Interviewer: The target is an Actinomycetes methyltransferase domain-containing protein: MAYGRRAAEYIARFGSVDSIPTVYRDLIEAWGRAVDGPAIDVGCGPGQWTALLHELGVDVRGVDPVPEFVADARVRFPHLRFDLGEAAALDVDDAGLGGILAWYSLIHVRPERVGEVLAEFARVLRPGGSLLVGFFTGEELIEFDHAVTPAYFWPVDDLRAVVEDAGFTVTSTRTRTDPPARPHGDLIAHRARQSY

The starting design is a 78-residue minibinder: MNVREVKSRAFLELLKIDLSGKTLEQIFKIFYELIVKVARELYGDSVSDEEIDDAMFSEEVMESFADFYIQFKQGGRR

A model of the two together, with the target as the first chain:
């Protein structure tokens, strides 16, 4: 068995761990400081970003469809709110939120249904409310086998188009590559103030 | 063997483990042990140790681990 040699070869590709960027955390922090009003971390997983936003003073809760993630988040962060729920059907009144974080959570939605999820985000966000999306990017919109469930690579312009079609103004898009990991994208959008 | 299913189940188990304070090498070893455990639960001796190692070190599994590790490091910093 060649585990030791193969593992050493793979791990060497990461180089120094301290060179791994903190850009994602810094982006979410900066975004969170600008959020005005209540927020939801949609697809919160075990709750680490919900906790970060809470530390910044954001009135935030997490929502995830996976019961095991919600249970773990509640154990890890017992003073935060985490609910079992679906991105396409948030338990929030119209215009009830100032912000939504969807960090690597839309990537599991079939592309033809992403518009439905974004329509729900537009419904619950107040005019001018902010949306931050993290995603895997690439040259083509294609499915791939991600860790637990399939996911999709999203070309930035394709995702921008669906987000804008749902009634948002996209104000920022960024990409970065951190080999051996897959390419990253992030997008900030605001619910349009002219739309009803 | 169904590498996608073995990978998926192994990641589900990995997500249940408190990885704070662990090094990349330690987390990688834990993940490997979960891959072996899941493969043996599903296939017993019908898959060889070499087949399991080839699945673990396949491009798909290694890319997924790298994505996981980077997300863990970003979310796990305190």
């Amino acid at each position: 068995m060649a585990y030791g040699r193969r593992a050493a070869e793979y791990i060497a590709r990461f180089g120094s761990v301290d060179s791994i960027p903190t850009v994602y955390r810094d982006l979410i922090e900066a975004w969170g400081r600008a959020v005005d009003g209540p927020a939801i971390d949609v697809g919160c997983g075990p709750g680490q970003w919900t906790a970060l936003l809470h530390e910044l003073g954001v009135d935030v809760r997490g929502v995830d469809p996976v019961p095991e993630f919600v249970a773990d988040a509640r154990v890890r962060f017992p003073h935060l709110r985490f609910d079992l729920g679906e991105a396409a059907a948030l338990d929030v009144d119209d215009a009830g939120l100032g912000g939504i974080l969807a960090w690597y959570s839309l990537i599991h939605v079939r592309p033809e249904r992403v518009g439905e999820v974004l329509a729900e985000f537009a419904r619950v966000l107040r005019p001018g409310g902010s949306l931050l999306v993290g995603f895997f990017t690439g040259e083509e919109l294609i499915e791939f086998d991600h860790a637990v469930t399939p996911a999709y690579f999203w070309p930035v312009d394709d995702l921008r188009a669906v987000v804008e079609d749902a009634g948002f103004t996209v104000t920022s898009t960024r990409t970065r590559t951190d080999p051996p990991a897959r390419p990253h994208g992030d997008l900030i959008a605001h619910r349009a103030r002219q739309s009803y | 063997m169904n590498v996608r299913e073995v990978k998926s189940r192994a990641f589900l188990e990995l997500l249940k483990i408190d990885l704070s304070g662990k090094t990349l090498e330690q987390i990688f070893k834990i993940f490997y042990e979960l891959i072996v455990k899941v493969a043996r639960e599903l296939y017993g001796d019908s898959v060889s140790d070499e087949e399991i190692d080839d699945a673990m070190f396949s491009e798909e599994v290694m890319e997924s681990f790298a994505d996981f590790y980077i997300q863990f490091k970003q979310g796990g910093r305190r």

What does the site look like?

Designer: Binder Phe28 and Phe57 cover a hydrophobic patch formed by target Tyr3, Ala7, Tyr10 and Ile11. Binder helix 1 follows the target loop from Asp145 to Val148, while helix 4 reaches target Phe14, Tyr24 and Arg182. All structures and outcomes here are model predictions, so experiments might disagree.

Interviewer: Tell me if Glu63Asp with Arg77Tyr in the binder compromises binding.

Designer: No, predicted binding is about the same, so the starting design remains the incumbent. The shorter Asp63 in helix 4 loses the salt bridge to target Arg182. In the tail, Tyr77 grazes target Gln48, where arginine had no stable partner.

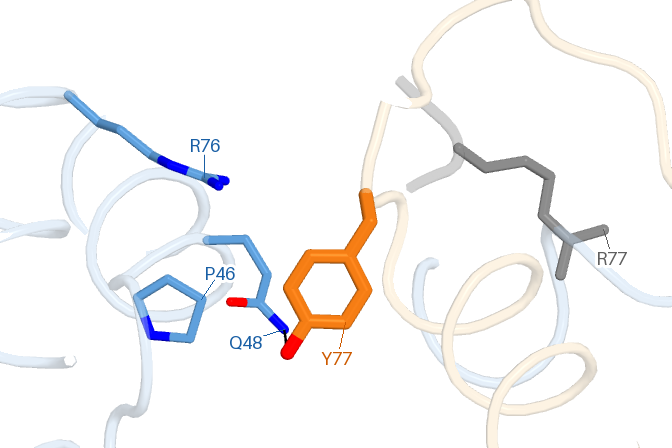
Arg77Tyr near target Pro46, Gln48 and Arg76, with the old side chain gray, the new orange and target residues blue. Only one of the repeated predictions is pictured each time, with dashes for its possible hydrogen bonds; a bond that most other predictions lack is treated as absent in the text.

Interviewer: Should Glu60Asn be considered a gain-of-binding substitution?

Designer: Yes, the predicted gain is large, and this becomes the incumbent. Glu60 in helix 4 held a negative charge beside target Asp145; neutral asparagine instead hydrogen-bonds to that residue's backbone. Binder Lys7 also gains a salt bridge to it. Relief of repulsion is the likely explanation.

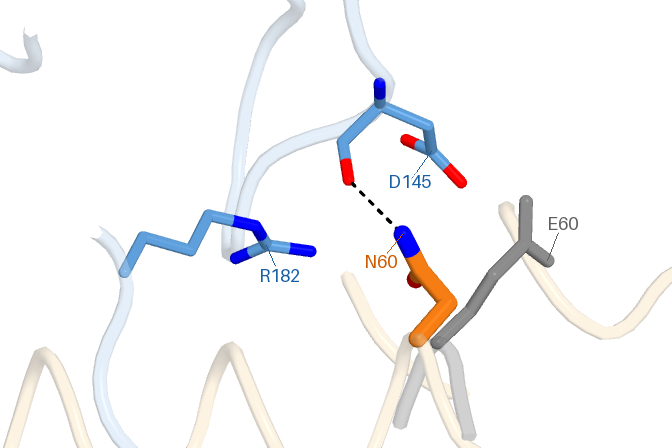
Glu60Asn beside target Asp145 and Arg182.

Interviewer: Is Phe11Leu with Leu12Arg expected to enhance or reduce affinity?

Designer: It is expected to reduce it, so neither is kept. These helix 1 positions still touch target Ala147 and Val148, respectively, but binder Ser8 loses its hold on Val148, and binder Lys7 comes near the like charge of target Arg182. The pair may unsettle the helix against this loop.

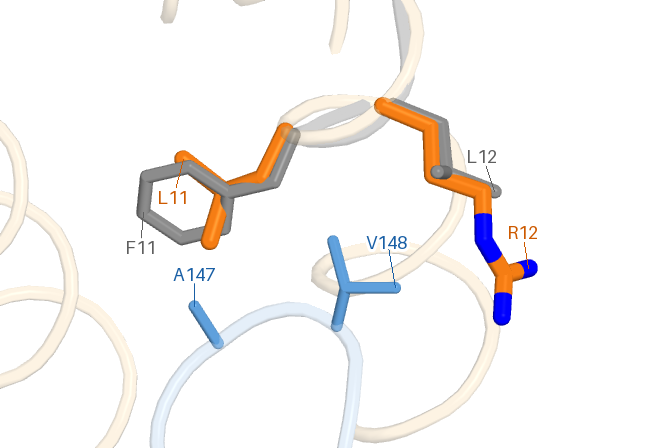
Phe11Leu and Leu12Arg beside target Ala147 and Val148.

Interviewer: In which direction do Lys16Ile and Ser64Asp push binding?

Designer: Upward, by prediction, and both carry forward. Lys16 in helix 1 scarcely reached the target; isoleucine rests against target Phe69 and Asp72, its backbone hydrogen-bonding to Arg76. In helix 4, Asp64 turns serine's hydrogen bond with target Arg182 into a salt bridge and bonds to the backbone of target Ala147. Either substitution could be responsible.

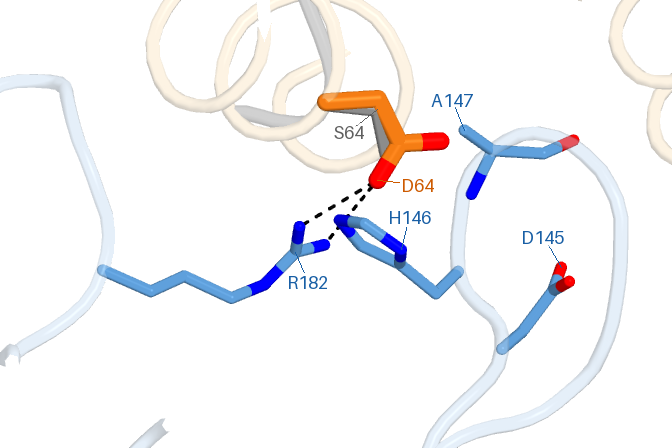
Ser64Asp among target His146, Ala147 and Arg182.

Interviewer: Tell me if Ser8Ala compromises binding.

Designer: No, modelled binding is intact, and the incumbent stays. Alanine in helix 1 gives up serine's hydrogen bond to the backbone of target Val148 but still nestles against that residue. Binder Leu12 regains contact there, perhaps compensating.

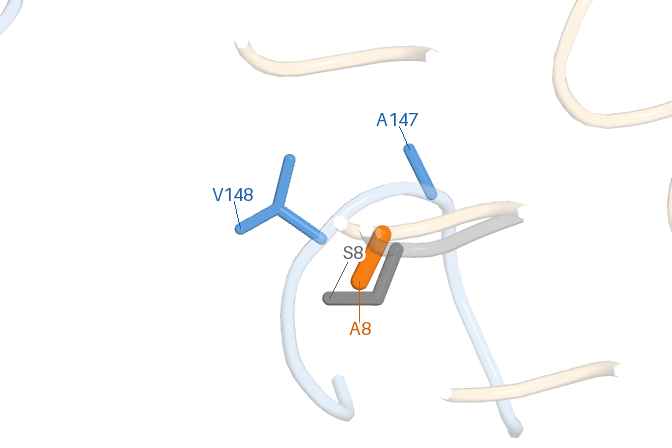
Ser8Ala beside target Ala147 and Val148.

Interviewer: Should Ile17Thr count as a gain of binding?

Designer: No, it is predicted to be neutral and isn't kept. This loop position hydrogen-bonds to target Arg76 through its backbone, which either residue can supply. Binder Ile16 loses its own bond to that arginine without evident cost.

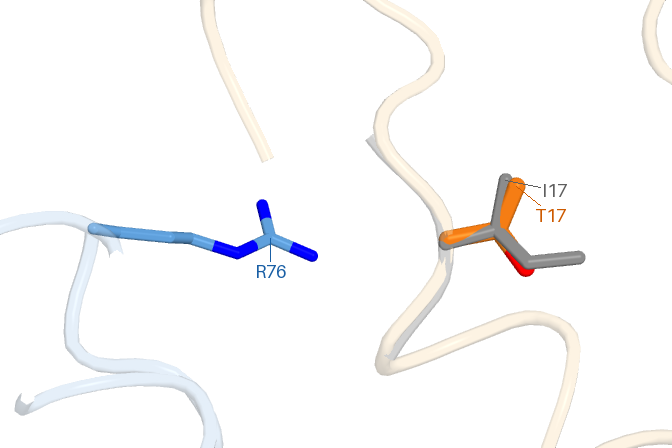
Ile17Thr beside target Arg76.

Interviewer: Is Leu15Phe with Arg77Ala expected to be affinity-enhancing or affinity-reducing?

Designer: Expected to be neither, so the incumbent stands. Phe15 in helix 1 keeps leucine's contact with target Phe69 and adds Val148. Ala77 drops a salt bridge that arginine now makes with target Glu55, but also escapes the like charge of target Arg25. These effects may cancel.

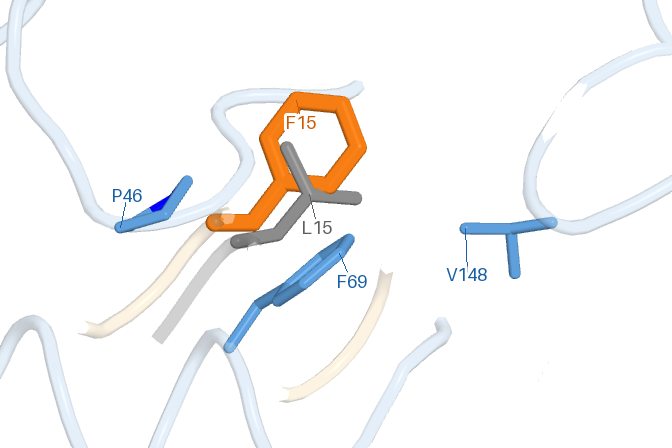
Leu15Phe near target Pro46, Phe69 and Val148.

Interviewer: Which way do Lys7Met and Lys29Tyr push binding?

Designer: Downward in the prediction, and both are dropped. Methionine in helix 1 loses lysine's salt bridge and hydrogen bond to target Asp145, merely brushing Ala147. Tyr29 in helix 2 keeps contact with target Tyr3 and adds a bond through its own backbone. The missing charge at position 7 is the likelier cause, though it isn't isolated.

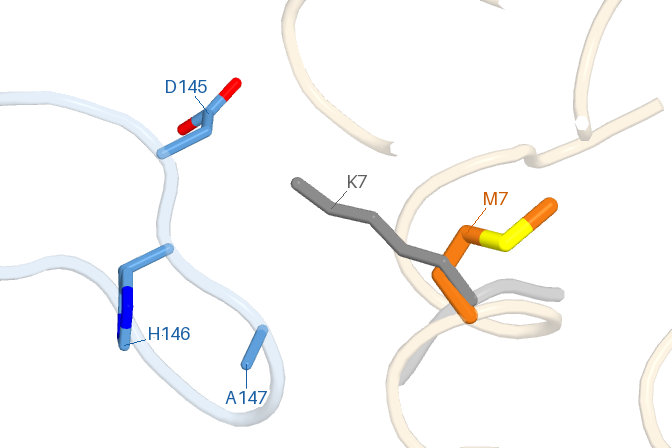
Lys7Met beside target Asp145, His146 and Ala147.

Interviewer: Tell me if Lys7Gly with Ile16Met compromises binding.

Designer: Yes, predicted binding suffers, so the incumbent holds. Gly7 has no side chain to reach target Asp145. Met16 touches target Glu68 in place of Phe69, Asp72 and Arg76, and binder Ser8 shifts from target Val148 to Ala147. Suspicion again falls on losing Lys7, but either substitution could hurt.

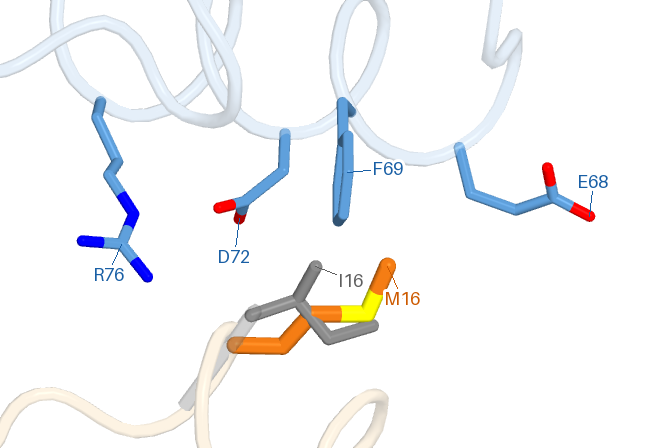
Ile16Met near target Glu68, Phe69, Asp72 and Arg76.

Interviewer: Should Glu63Leu with Ile70Leu be considered a gain-of-binding design?

Designer: Yes, it gains predicted binding and becomes the incumbent. In helix 4, Leu70 keeps isoleucine's contacts with target Tyr24 and Ala181 and adds Val17 and Ile20. Leu63 still lies against target Arg182, without the salt bridge. Binder Phe28 and Met62 pick up target Phe14, while binder Asn60 and Met62 lose hydrogen bonds. Better hydrophobic fit plausibly outweighs the polar losses, with credit going to the pair.

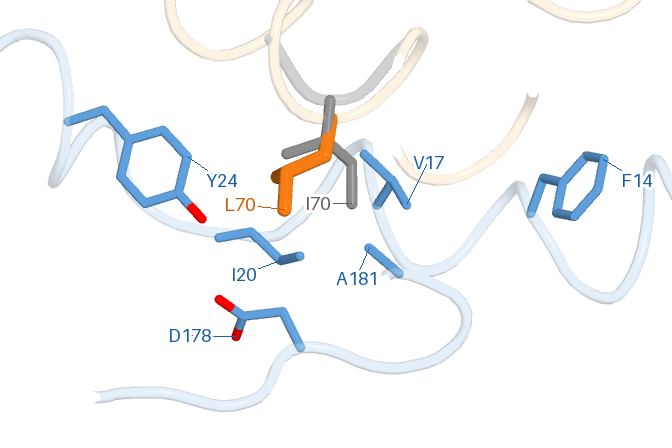
Ile70Leu among target Val17, Ile20, Tyr24 and Ala181.

Interviewer: Would Leu12Ala with Gln74Lys enhance or reduce affinity?

Designer: It is expected to reduce it sharply, so neither stays. Leu12 now lies against target Glu68 and Phe69, whereas alanine only skims Val148. Gln74 in helix 4 hydrogen-bonds to the target backbone at Pro21, Val23 and Tyr24; lysine loses those bonds and hardly reaches target Pro21 and Arg25. Two separate anchors seem to go at once.

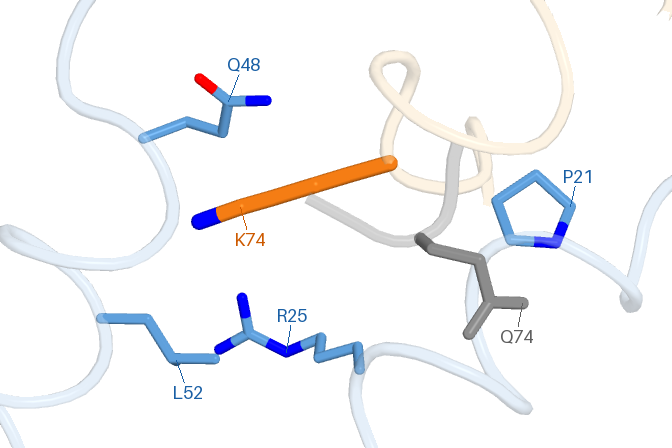
Gln74Lys near target Pro21, Arg25, Gln48 and Leu52.

Interviewer: In which direction does Ala66Asn push binding?

Designer: Downward, as modelled, so alanine remains. Ala66 in helix 4 sits against target Phe14 and Pro180. Asparagine keeps both and adds hydrogen bonds to target Tyr10 and Pro180. However, binder Phe28 loses target Phe14, binder Phe57 loses target Tyr10, and binder Lys7 loses a hydrogen bond. A larger polar group probably disturbs the surrounding aromatic packing.

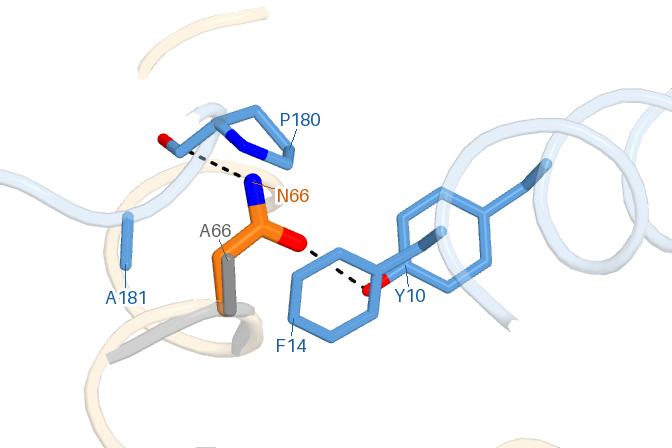
Ala66Asn among target Tyr10, Phe14 and Pro180.

Interviewer: Does Arg77Phe compromise binding?

Designer: No, computed binding is much the same, and the incumbent stays. The tail trades its salt bridge with target Glu55 for nonpolar contact with target Pro46, apparently an even exchange.

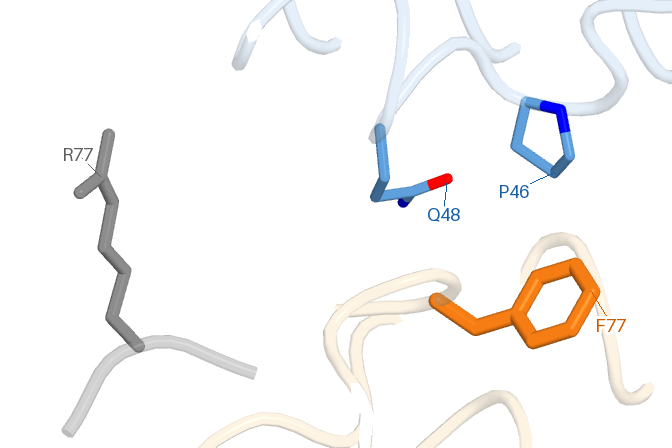
Arg77Phe near target Pro46 and Gln48.

Interviewer: Is Leu15Met with Leu70Phe a gain-of-binding design?

Designer: No, the prediction is neutral, and neither carries forward. Met15 touches target Phe69 as leucine did. Phe70 retains leucine's partners and adds target Asp178 and His184, while binder Arg77 loses its salt bridge. Leucine may already fill this hydrophobic spot adequately.

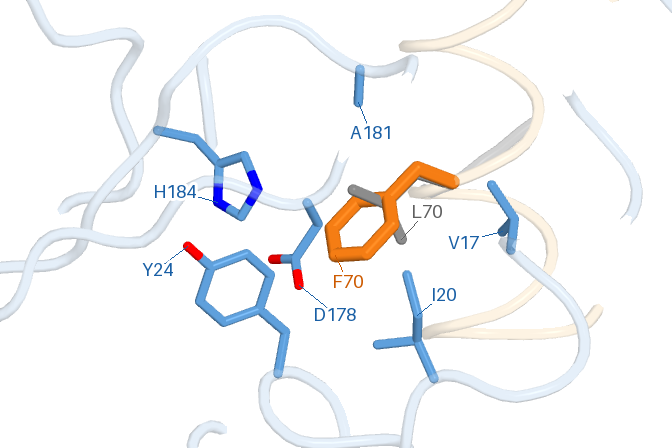
Leu70Phe among target Val17, Ile20, Tyr24, Asp178 and His184.

Interviewer: Is Lys29Glu expected to enhance or reduce affinity?

Designer: Neither is expected, so lysine stays. Lysine leans on target Tyr3, while glutamate only grazes it, and binder Phe28 loses that contact too. Neither side chain makes a salt bridge, which may be why reversing the charge matters little.

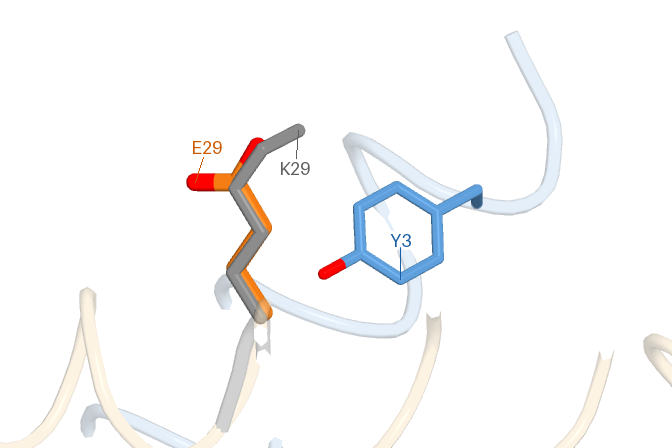
Lys29Glu beside target Tyr3.

Interviewer: Where does Arg77Ser push binding?

Designer: Nowhere; predicted binding stays put, as does the incumbent. Serine loses the salt bridge to target Glu55 and finds no lasting replacement, suggesting that the bridge contributes little.

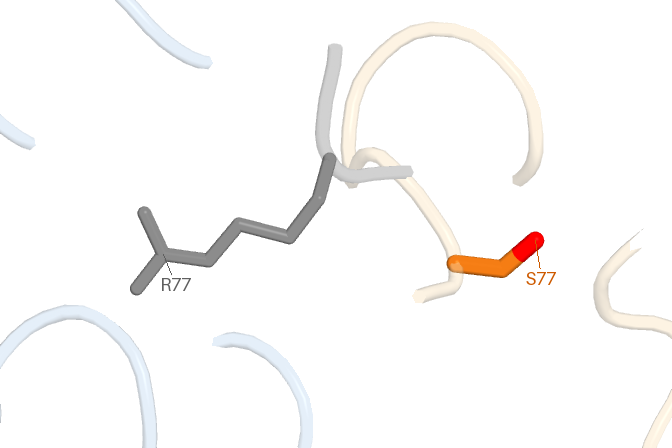
Arg77Ser, with no target residue close enough to be drawn.

Interviewer: Tell me if Leu24Ala compromises binding.

Designer: No, it is predicted to hold about level, and the incumbent stands. Leu24 in helix 2 covers target Ile11 and Phe14, whereas alanine just brushes Phe14. Binder Tyr69 gains contact with that ring, possibly making up the difference.

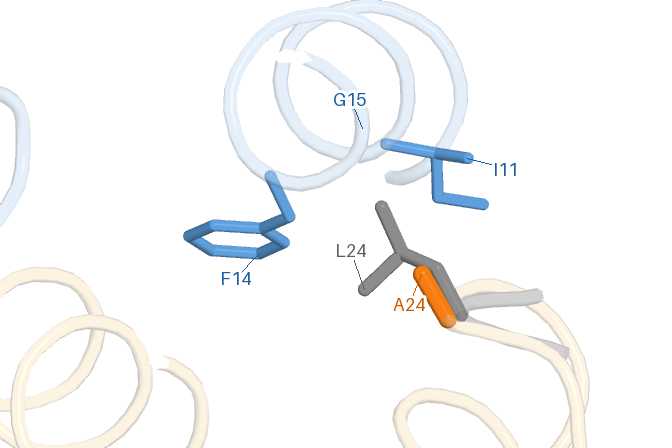
Leu24Ala near target Ile11, Phe14 and Gly15.

Interviewer: Which design is best overall?

Designer: The one carrying Lys16Ile, Glu60Asn, Glu63Leu, Ser64Asp and Ile70Leu. It is predicted to bind far better than the start, with a confidently modelled interface.

Its sequence is: MNVREVKSRAFLELLIIDLSGKTLEQIFKIFYELIVKVARELYGDSVSDEEIDDAMFSENVMLDFADFYLQFKQGGRR

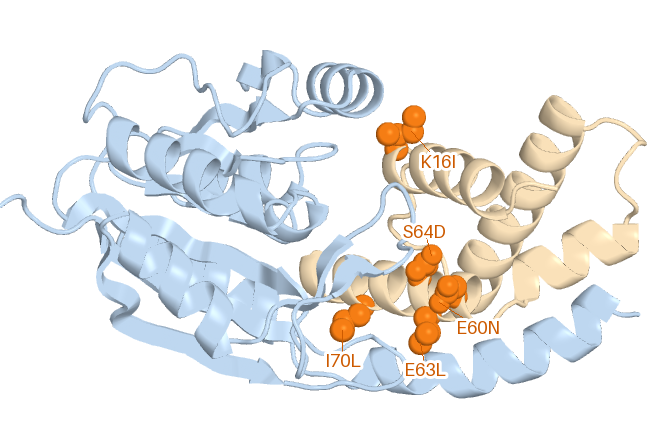
The final complex, with the target pale blue, the binder pale orange and side chains that differ from the start as orange spheres.

Interviewer: So what does this target want from a binder?

Designer: The predictions favor matching the charges on its loops. Target Asp145 pairs with binder Arg4 and Lys7, with neutral Asn60 the clearest single improvement, and target Arg182 pairs with binder Asp64 and Asp67.

They also favor hydrophobic cover: binder Phe28 and Phe57 over the patch around target Tyr10, binder Leu12 and Ile16 against target Phe69, and leucine or phenylalanine at binder position 70 against target Val17, Ile20 and Tyr24. Small alanine suits binder position 66, and glutamine at 74 bonds to the target backbone. Several of these preferences rest on paired substitutions or on contacts alone.

Binder positions 8, 15, 17, 24 and 77 tolerate the replacements tried, and 29 accepts glutamate. The predictions argue against a negative charge at 60, a larger polar side chain at 66 and, less certainly, giving up Lys7, Phe11, Leu12, Ile16 or Gln74.